# Side-chain changes in a minibinder against ribosome hibernation promoting factor

The target is ribosome hibernation promoting factor, a bacterial protein that helps keep ribosomes dormant. The site lies along one helix and takes in neighbouring loop and strand residues.

Target sequence: MNLQIQSHDFALTEGLRQHVETRLACALNHGQEVVTRIVVRLADVNGPRGGEDKSCSIEVRIKGAPALVVEDTQSDLYVAVDRASGRIGRTLDRYLARRREAAMPAASQQPSPAEERP

Starting 94-residue minibinder: SDEAERVIERFFKKLGNELFANFLRSIVKAIRTDGENARKQVKFLREYFVGKFPEKKDEIDKLIAELAKSMSGSPEERMKTFLKVMEKILKLID

The predicted pose of the binder on its target:
């Protein structure tokens, strides 16, 4: 599982790199065997008059499947990373659940966990 | 330093997760230099192991609580407890 972090218009600090790695290690731990590459794109876009101008895009590449992509924009880049990581984790979990259900014989299927779907 | 890296490599061989191995390296660095950051990182360590091994949640919580308590100690006490706890988790998930 290969991680690439791209930062646009700012220098990537060691603290931010560590935060991305930590949050993704937790978010993607259930699907590490199928994830081949992760691309994180961080931007600090100084909009004309402020607001939410820090973005985090996460692309997860899965062997033999379309990539999963999420994006979150906030006023704080660490918050954008946190929210995007949560979203990609739930997206990956949903993909894995669908893949598991498609592979199981009907007689042995168990109900999906009672959890909120995005 | 050398012992911590050996433990991290054992986790990498067991779990095959480079992101987690890098996370463990960041914890080792925090233990030596910034106890407040180390305490914060212990919370994410719990999240990882409970997420990966939910059937072992009670045992993991007990071990992580011991680690969290040690973060109030000296850098040496933090590191000794970290290595001890990580060894126990390796046996638990074997």
């Amino acid at each position: 599982m290969n991680l690439q972090i791209q930062s646009h218009d700012f220098a990537l600090t060691e603290g931010l790199r560590q935060h991305v790695e930590t949050r993704l290690a937790c978010a993607l731990n259930h699907g590490q065997e199928v994830v081949t590459r992760i691309v994180v794109r961080l931007a600090d876009v100084n909009g004309p008059r402020g607001g939410e101008d820090k973005s985090c895009s996460i692309e997860v590449r899965i062997k033999g499947a379309p990539a999963l992509v999420v994006e979150d924009t906030q006023s704080d880049l660490y918050v954008a990373v946190d929210r995007a990581s949560g979203r990609i984790g739930r997206t990956l979990d949903r993909y894995l659940a669908r893949r598991r259900e498609a592979a199981m014989p009907a007689a042995s299927q168990q109900p999906s966990p009672a959890e909120e779907r995005p | 330093s050398d012992e911590a890296e050996r433990v991290i490599e054992r986790f990498f061989k067991k779990l095959g997760n480079e992101l987690f191995a890098n996370f463990l390296r960041s914890i080792v660095k925090a233990i030596r230099t910034d106890g407040e950051n180390a305490r914060k990182q212990v919370k994410f360590l719990r999240e990882y192991f409970v997420g990966k091994f939910p059937e072992k949640k009670d045992e993991i919580d007990k071990l992580i609580a011991e680690l969290a308590k040690s973060m109030s100690g000296s850098p040496e006490e933090r590191m000794k407890t970290f290595l001890k706890v990580m060894e126990k988790i390796l046996k638990l998930i074997d």

All structures and changes in binding were computed, and none was checked experimentally. Each design was made from and compared with the best so far, called the reference. Mutations are always in the binder, and target residues are labelled as such.

## Design 1

With p.Glu18Met/p.Leu19Phe, predicted affinity fell sharply. Leu19, in binder helix 2, had rested against target Met1, Leu3, Leu24 and Ala25. Phenylalanine also reached target Leu28, Gln32 and Ile38, but Leu15 lost its backbone hydrogen bond to target Gln32. Met18 made only glancing contact. The ring may have been too bulky for this hydrophobic patch.

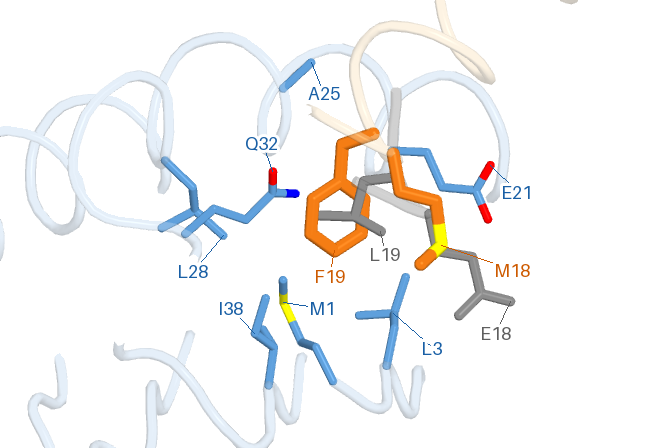
p.Leu19Phe/p.Glu18Met near target Met1, Leu3 and Leu28, with old side chains gray, new ones orange and target residues blue. Dashes in these pictures mark polar contacts in a single prediction; only those that persist from model to model count as bonds in the text.

## Design 2

The pair p.Leu15Ile/p.Phe20Tyr was predicted to diminish binding. Tyr20 pressed closer to target Ala25, but position 15, in helix 1, and loop residue Asn17 lost their hydrogen bonds to target Gln32. Binder Tyr48 gained one there while leaving target Ala25 and Cys26, apparently a poor trade.

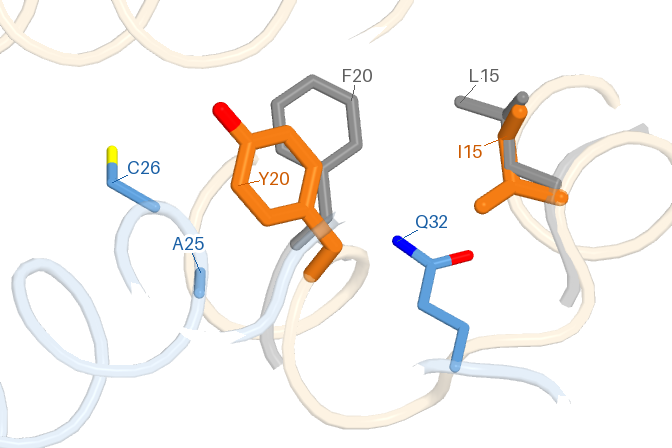
p.Phe20Tyr/p.Leu15Ile beside target Ala25, Cys26 and Gln32.

## Design 3

Predicted affinity dropped steeply for p.Glu18Gln/p.Leu19Glu/p.Glu47Asp/p.Tyr48Leu, and the complex could not be modelled reliably. In helix 3, Glu47 had formed a salt bridge with target Arg23, and Tyr48 had covered target Ala25, Cys26 and Asn29. Disturbing both while putting a charge into the hydrophobic patch at position 19 offered several possible causes.

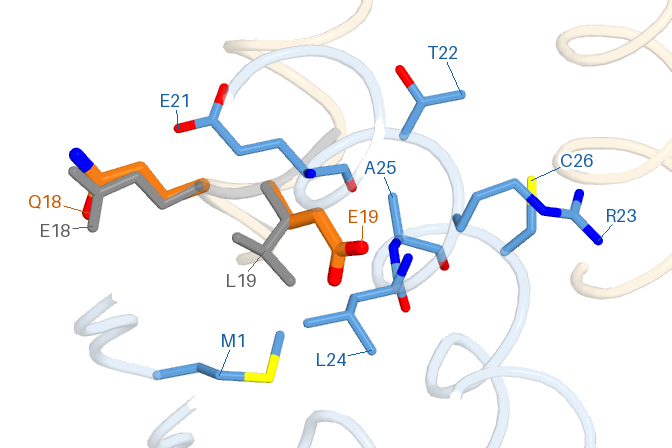
p.Leu19Glu/p.Glu18Gln laid onto the reference pose, near target Met1, Leu24 and Ala25.

## Design 4

The combination p.Asn37Asp/p.Tyr48Arg was predicted to diminish binding greatly, leaving the binder's placement uncertain. Asn37 had only grazed target Gln18, so replacing the Tyr48 ring with a flexible, charged chain seemed the likelier cause.

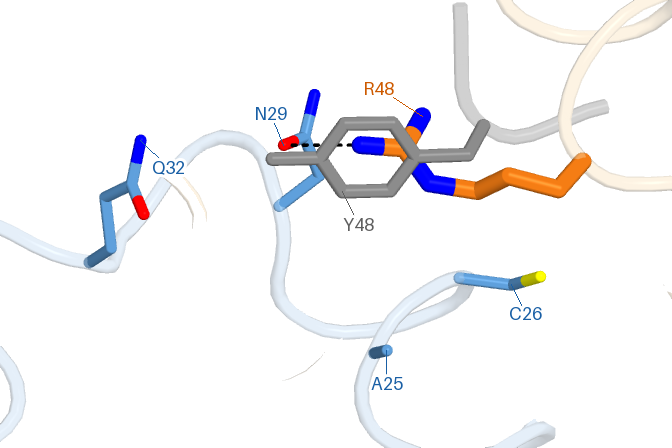
p.Tyr48Arg beside target Ala25, Cys26 and Asn29.

## Design 5

For p.Phe20Arg/p.Asn22Arg, predicted affinity plunged, and no dependable binding geometry emerged. The original helix 2 residues had merely brushed target Ala25 and Glu21, respectively, so lost contacts did not explain the result.

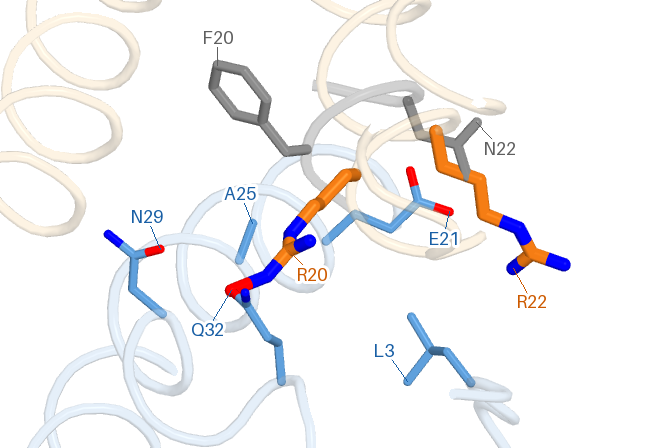
p.Asn22Arg/p.Phe20Arg near target Glu21 and Ala25.

## Design 6

Introducing p.Glu18Met/p.Tyr48His lowered predicted affinity substantially, with no trustworthy model of the complex. Glu18 had hardly touched target Met1. Histidine, smaller and more polar than tyrosine, may have covered target Ala25 and Cys26 poorly, although Met18 had also appeared in design 1.

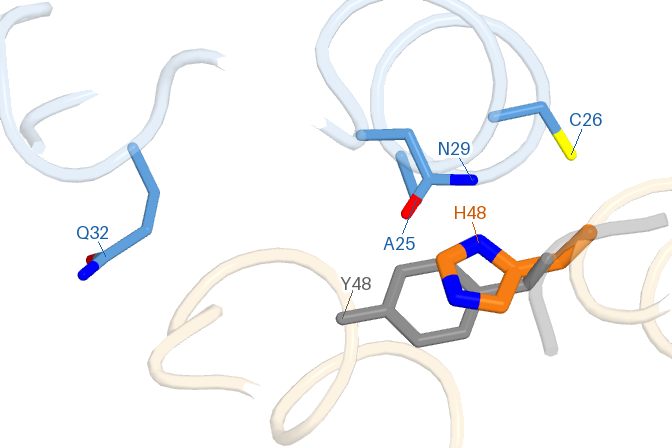
p.Tyr48His beside target Ala25, Cys26 and Asn29.

## Design 7

The pair p.Asn22Arg/p.Tyr48Phe was predicted to boost binding and became the reference. Arg22 reached target Glu21 and formed a salt bridge. Phe48 kept tyrosine's packing and its backbone hydrogen bond to target Asn29, suggesting the hydroxyl was dispensable. The gain came despite Leu15 and Asn17 losing hydrogen bonds to target Gln32. Arg22 had also been in design 5, which cast suspicion on Arg20 there.

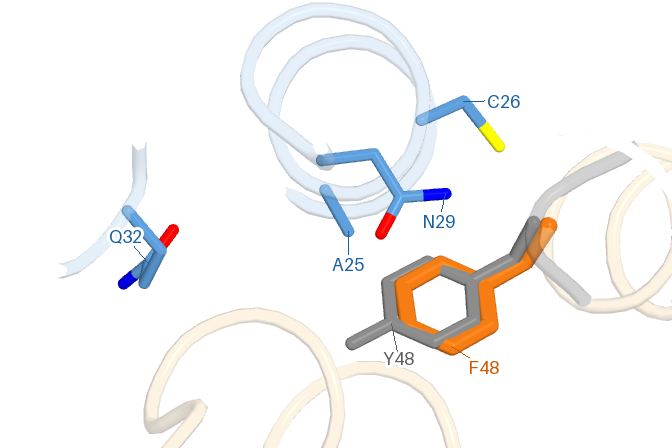
p.Tyr48Phe beside target Ala25, Cys26 and Asn29.

## Design 8

Predicted affinity fell with p.Phe23Ser/p.Ser26Leu, both in helix 2. Phe23 had lain against target Thr22, which little serine scarcely reached, while Leu26 kept the contact with target Gln18. Binder Gln41 also lost a hydrogen bond to target Thr22, so poorer coverage of that threonine probably contributed.

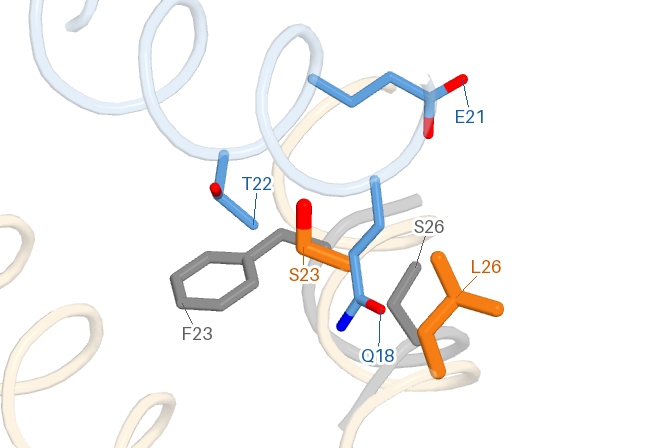
p.Ser26Leu/p.Phe23Ser near target Gln18, Glu21 and Thr22.

## Design 9

A large fall in predicted affinity followed p.Asn17Ser/p.Glu18Asp/p.Phe23Ile/p.Glu47Ala. Positions 17, 23 and 47 had contacted target Gln32, Thr22 and Cys26, respectively. All four side chains shrank, but without a reliable complex their effects could not be separated.

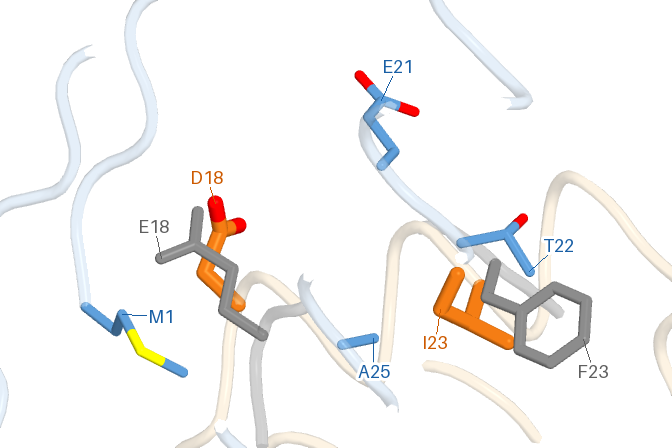
p.Phe23Ile/p.Glu18Asp near target Met1, Thr22 and Ala25.

## Design 10

With p.Phe23Met/p.Phe44Tyr, predicted affinity rose, and both mutations were carried forward. Met23 still lay against target Thr22. Tyr44, in helix 3, retained contact with target Thr22 and Arg23 but left His19. Flexible methionine and a more polar ring may have suited this partly polar surface, though no new contact explained the gain.

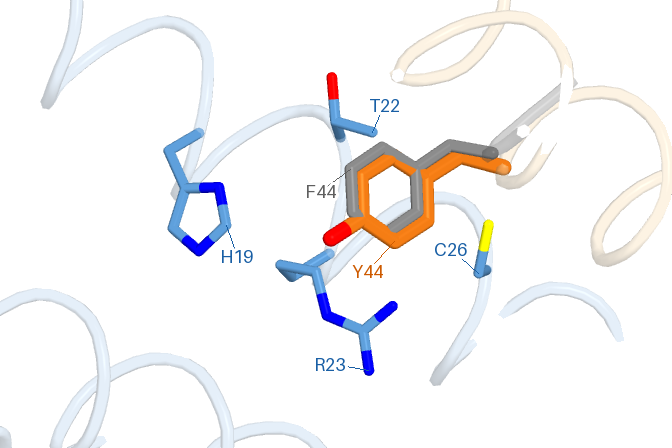
p.Phe44Tyr beside target His19, Thr22 and Arg23.

## Design 11

The mutations p.Met23Ile/p.Lys52Tyr were predicted to diminish binding severely. Ile23 touched target Glu21 and Ala25 as well as Thr22. In helix 3, Tyr52 lay against target Asn29 without lysine's hydrogen bond to its backbone. Phe48 lost its own hydrogen bond there and its packing against target Ala25 and Cys26, suggesting that the helix had shifted.

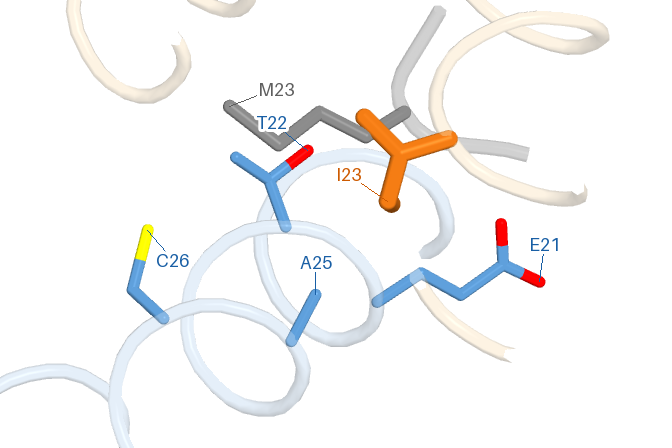
p.Met23Ile beside target Glu21, Thr22 and Ala25.

## Design 12

Predicted affinity fell a long way with p.Leu15Ile/p.Met23Arg, and the binding arrangement was unresolved. In the reference, Leu15 hydrogen-bonded through its backbone to target Gln32. Arginine probably fitted badly where methionine had covered target Thr22, though Ile15 had also accompanied a decline in design 2.

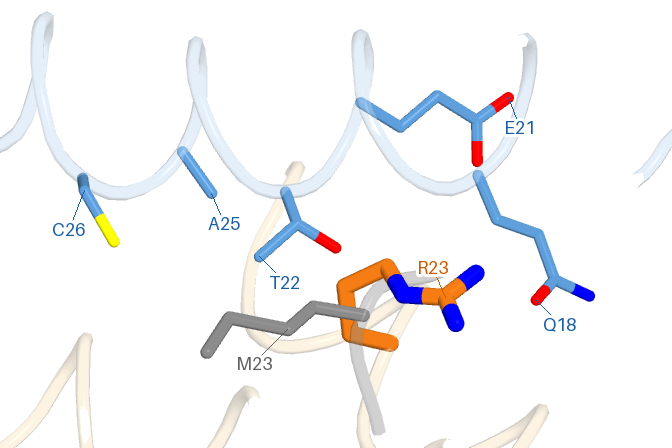
p.Met23Arg near target Glu21, Thr22 and Ala25.

## Design 13

For p.Leu19Met/p.Phe48Glu, the predicted loss of binding was large, with no credible docked structure. Methionine preserved the hydrophobic character facing target Met1, Leu24 and Ala25. A carboxylate replacing the ring over target Ala25 and Cys26 was therefore the stronger suspect.

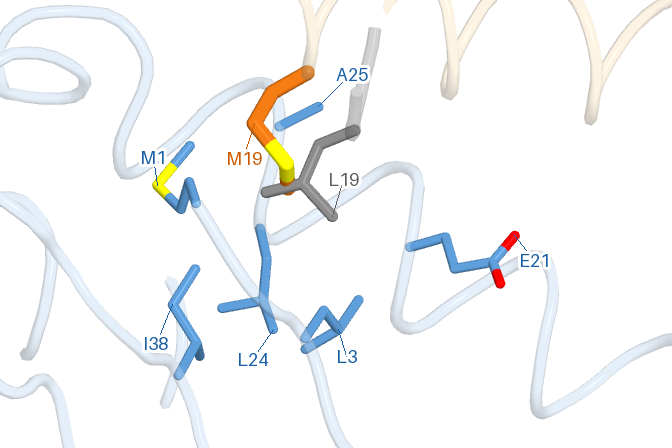
p.Leu19Met among target Met1, Leu3, Leu24 and Ala25.

## Design 14

The substitutions p.Met23Gln/p.Lys29Gln were predicted to diminish binding. Gln23 still met target Thr22, but with a polar amide in place of a thioether. Position 29, in helix 2, lost its positive charge and its slight contact with target Glu14. Either change could have mattered.

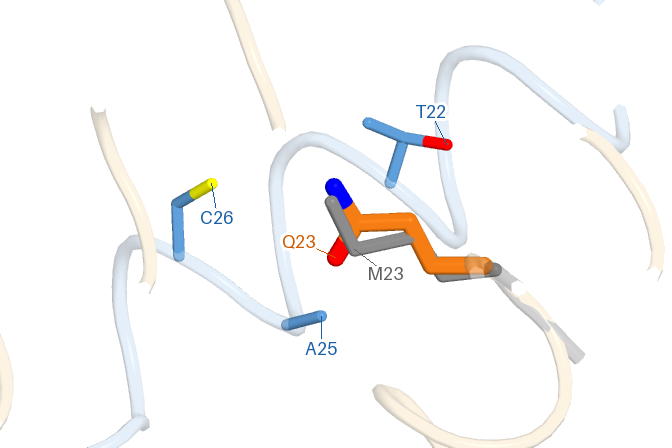
p.Met23Gln beside target Thr22, Ala25 and Cys26.

## Design 15

Predicted affinity declined for p.Leu19Gln/p.Gln41Glu. Gln19 hydrogen-bonded to the backbone of target Met1 but left target Leu24, and Glu41 lost a faint contact with target Thr22. The binder's loop gained hydrogen bonds to target Gln32, while Gly51 lost one to target His30. Polar bonds apparently did not compensate for leucine's hydrophobic fit.

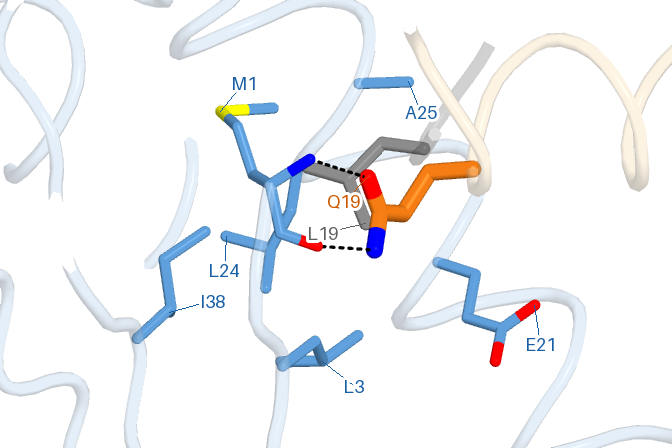
p.Leu19Gln among target Met1, Leu3, Leu24 and Ala25.

## Design 16

The set p.Ser26Gly/p.Ile27Leu/p.Ala30Ser/p.Gln41Thr was predicted to boost binding and became the reference. In helix 2, Gly26 largely withdrew from target Gln18, while Ser30 supplied a hydroxyl that hydrogen-bonded to it. Leu27 made no lasting target contact, and Thr41 only skimmed target Thr22. Leu19 now reached target Leu28 and Ile38, although Lys52 lost its hydrogen bond to target Asn29. The binder may have settled more snugly, but no single mutation could be credited.

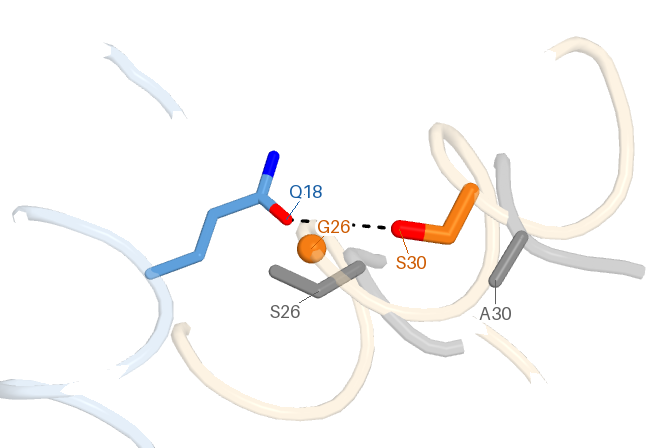
p.Ser26Gly/p.Ala30Ser beside target Gln18.

## Design 17

With p.Gly16Asn/p.Asn17Thr/p.Glu47Met/p.Phe48Asn, predicted affinity fell heavily. In the loop, Thr17 stayed against target Gln32, while Asn16 lost a marginal contact with it. Met47 loosened from target Cys26. Asn48 gained a hydrogen bond to the backbone of target Ala25 but no longer packed against target Asn29, again suggesting that the ring mattered.

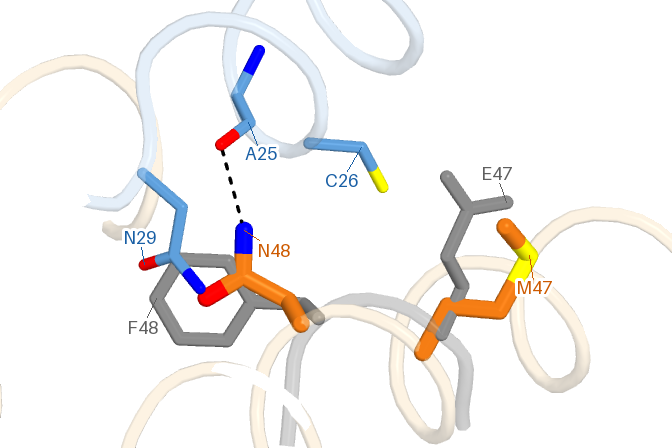
p.Phe48Asn/p.Glu47Met beside target Ala25, Cys26 and Asn29.

## Design 18

Predicted affinity was essentially unchanged by p.Phe20Gly/p.Glu47Trp, and the reference stayed. Position 20 remained peripheral to target Ala25. Trp47 made less contact with target Cys26 than glutamate had, while Tyr44 moved against that cysteine, perhaps compensating.

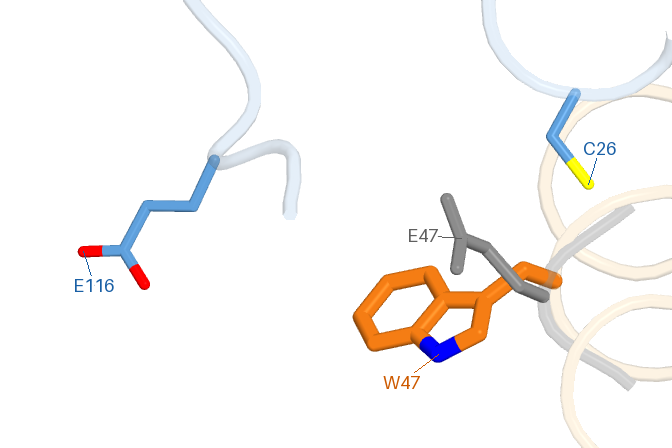
p.Glu47Trp with target Cys26 and Glu116.

## Design 19

The pair p.Met23Gly/p.Asn37Arg was predicted to diminish binding considerably. Glycine gave up methionine's packing against target Thr22 and Ala25, probably leaving a gap. In helix 3, Arg37 lay against target Gly15 and Gln18 without asparagine's hydrogen bond to the latter. Leu19 also retreated from target Leu28 and Ile38.

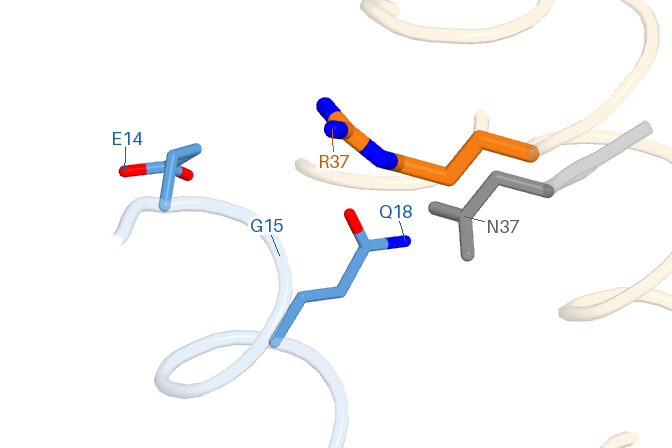
p.Asn37Arg near target Glu14, Gly15 and Gln18.

## What the predictions favor

Design 16 was the best overall, with far higher predicted affinity than the start and a confidently modelled interface. It carried p.Asn22Arg/p.Phe23Met/p.Ser26Gly/p.Ile27Leu/p.Ala30Ser/p.Gln41Thr/p.Phe44Tyr/p.Tyr48Phe.

Final sequence: SDEAERVIERFFKKLGNELFARMLRGLVKSIRTDGENARKTVKYLREFFVGKFPEKKDEIDKLIAELAKSMSGSPEERMKTFLKVMEKILKLID

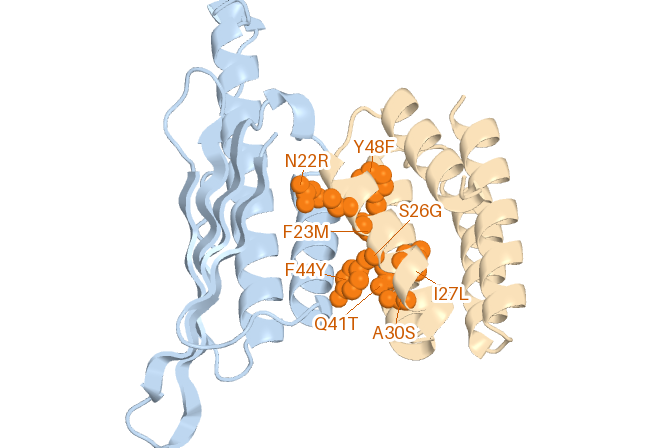
The final complex, with the target pale blue, the binder pale orange and side chains that differ from the start as orange spheres.

Because mutations always came in groups, individual preferences remain inferences. The predictions favored a hydrophobic centre: leucine at binder position 19 against target Met1, Leu24, Ala25, Leu28 and Ile38, and methionine at 23 over target Thr22 and Ala25. They also favored six-membered aromatic rings, with Tyr44 against target Thr22 and Arg23, and Phe48 against target Asn29.

Around that centre, the favored design paired binder Arg22 and Lys29 with target Glu21 and Glu14. Its small polar Ser30 and Asn37 hydrogen-bonded to target Gln18, and the backbones of Phe48 and Gly51 did so to target Asn29 and His30. Positions 20 and 47 tolerated at least one drastic joint change.

The predictions disfavored designs with bulkier or polar residues at 19, tiny, polar or beta-branched residues at 23, or anything tried at 48 other than phenylalanine or tyrosine. Extra contacts or hydrogen bonds seemed not to make up for a poorer fit at those positions.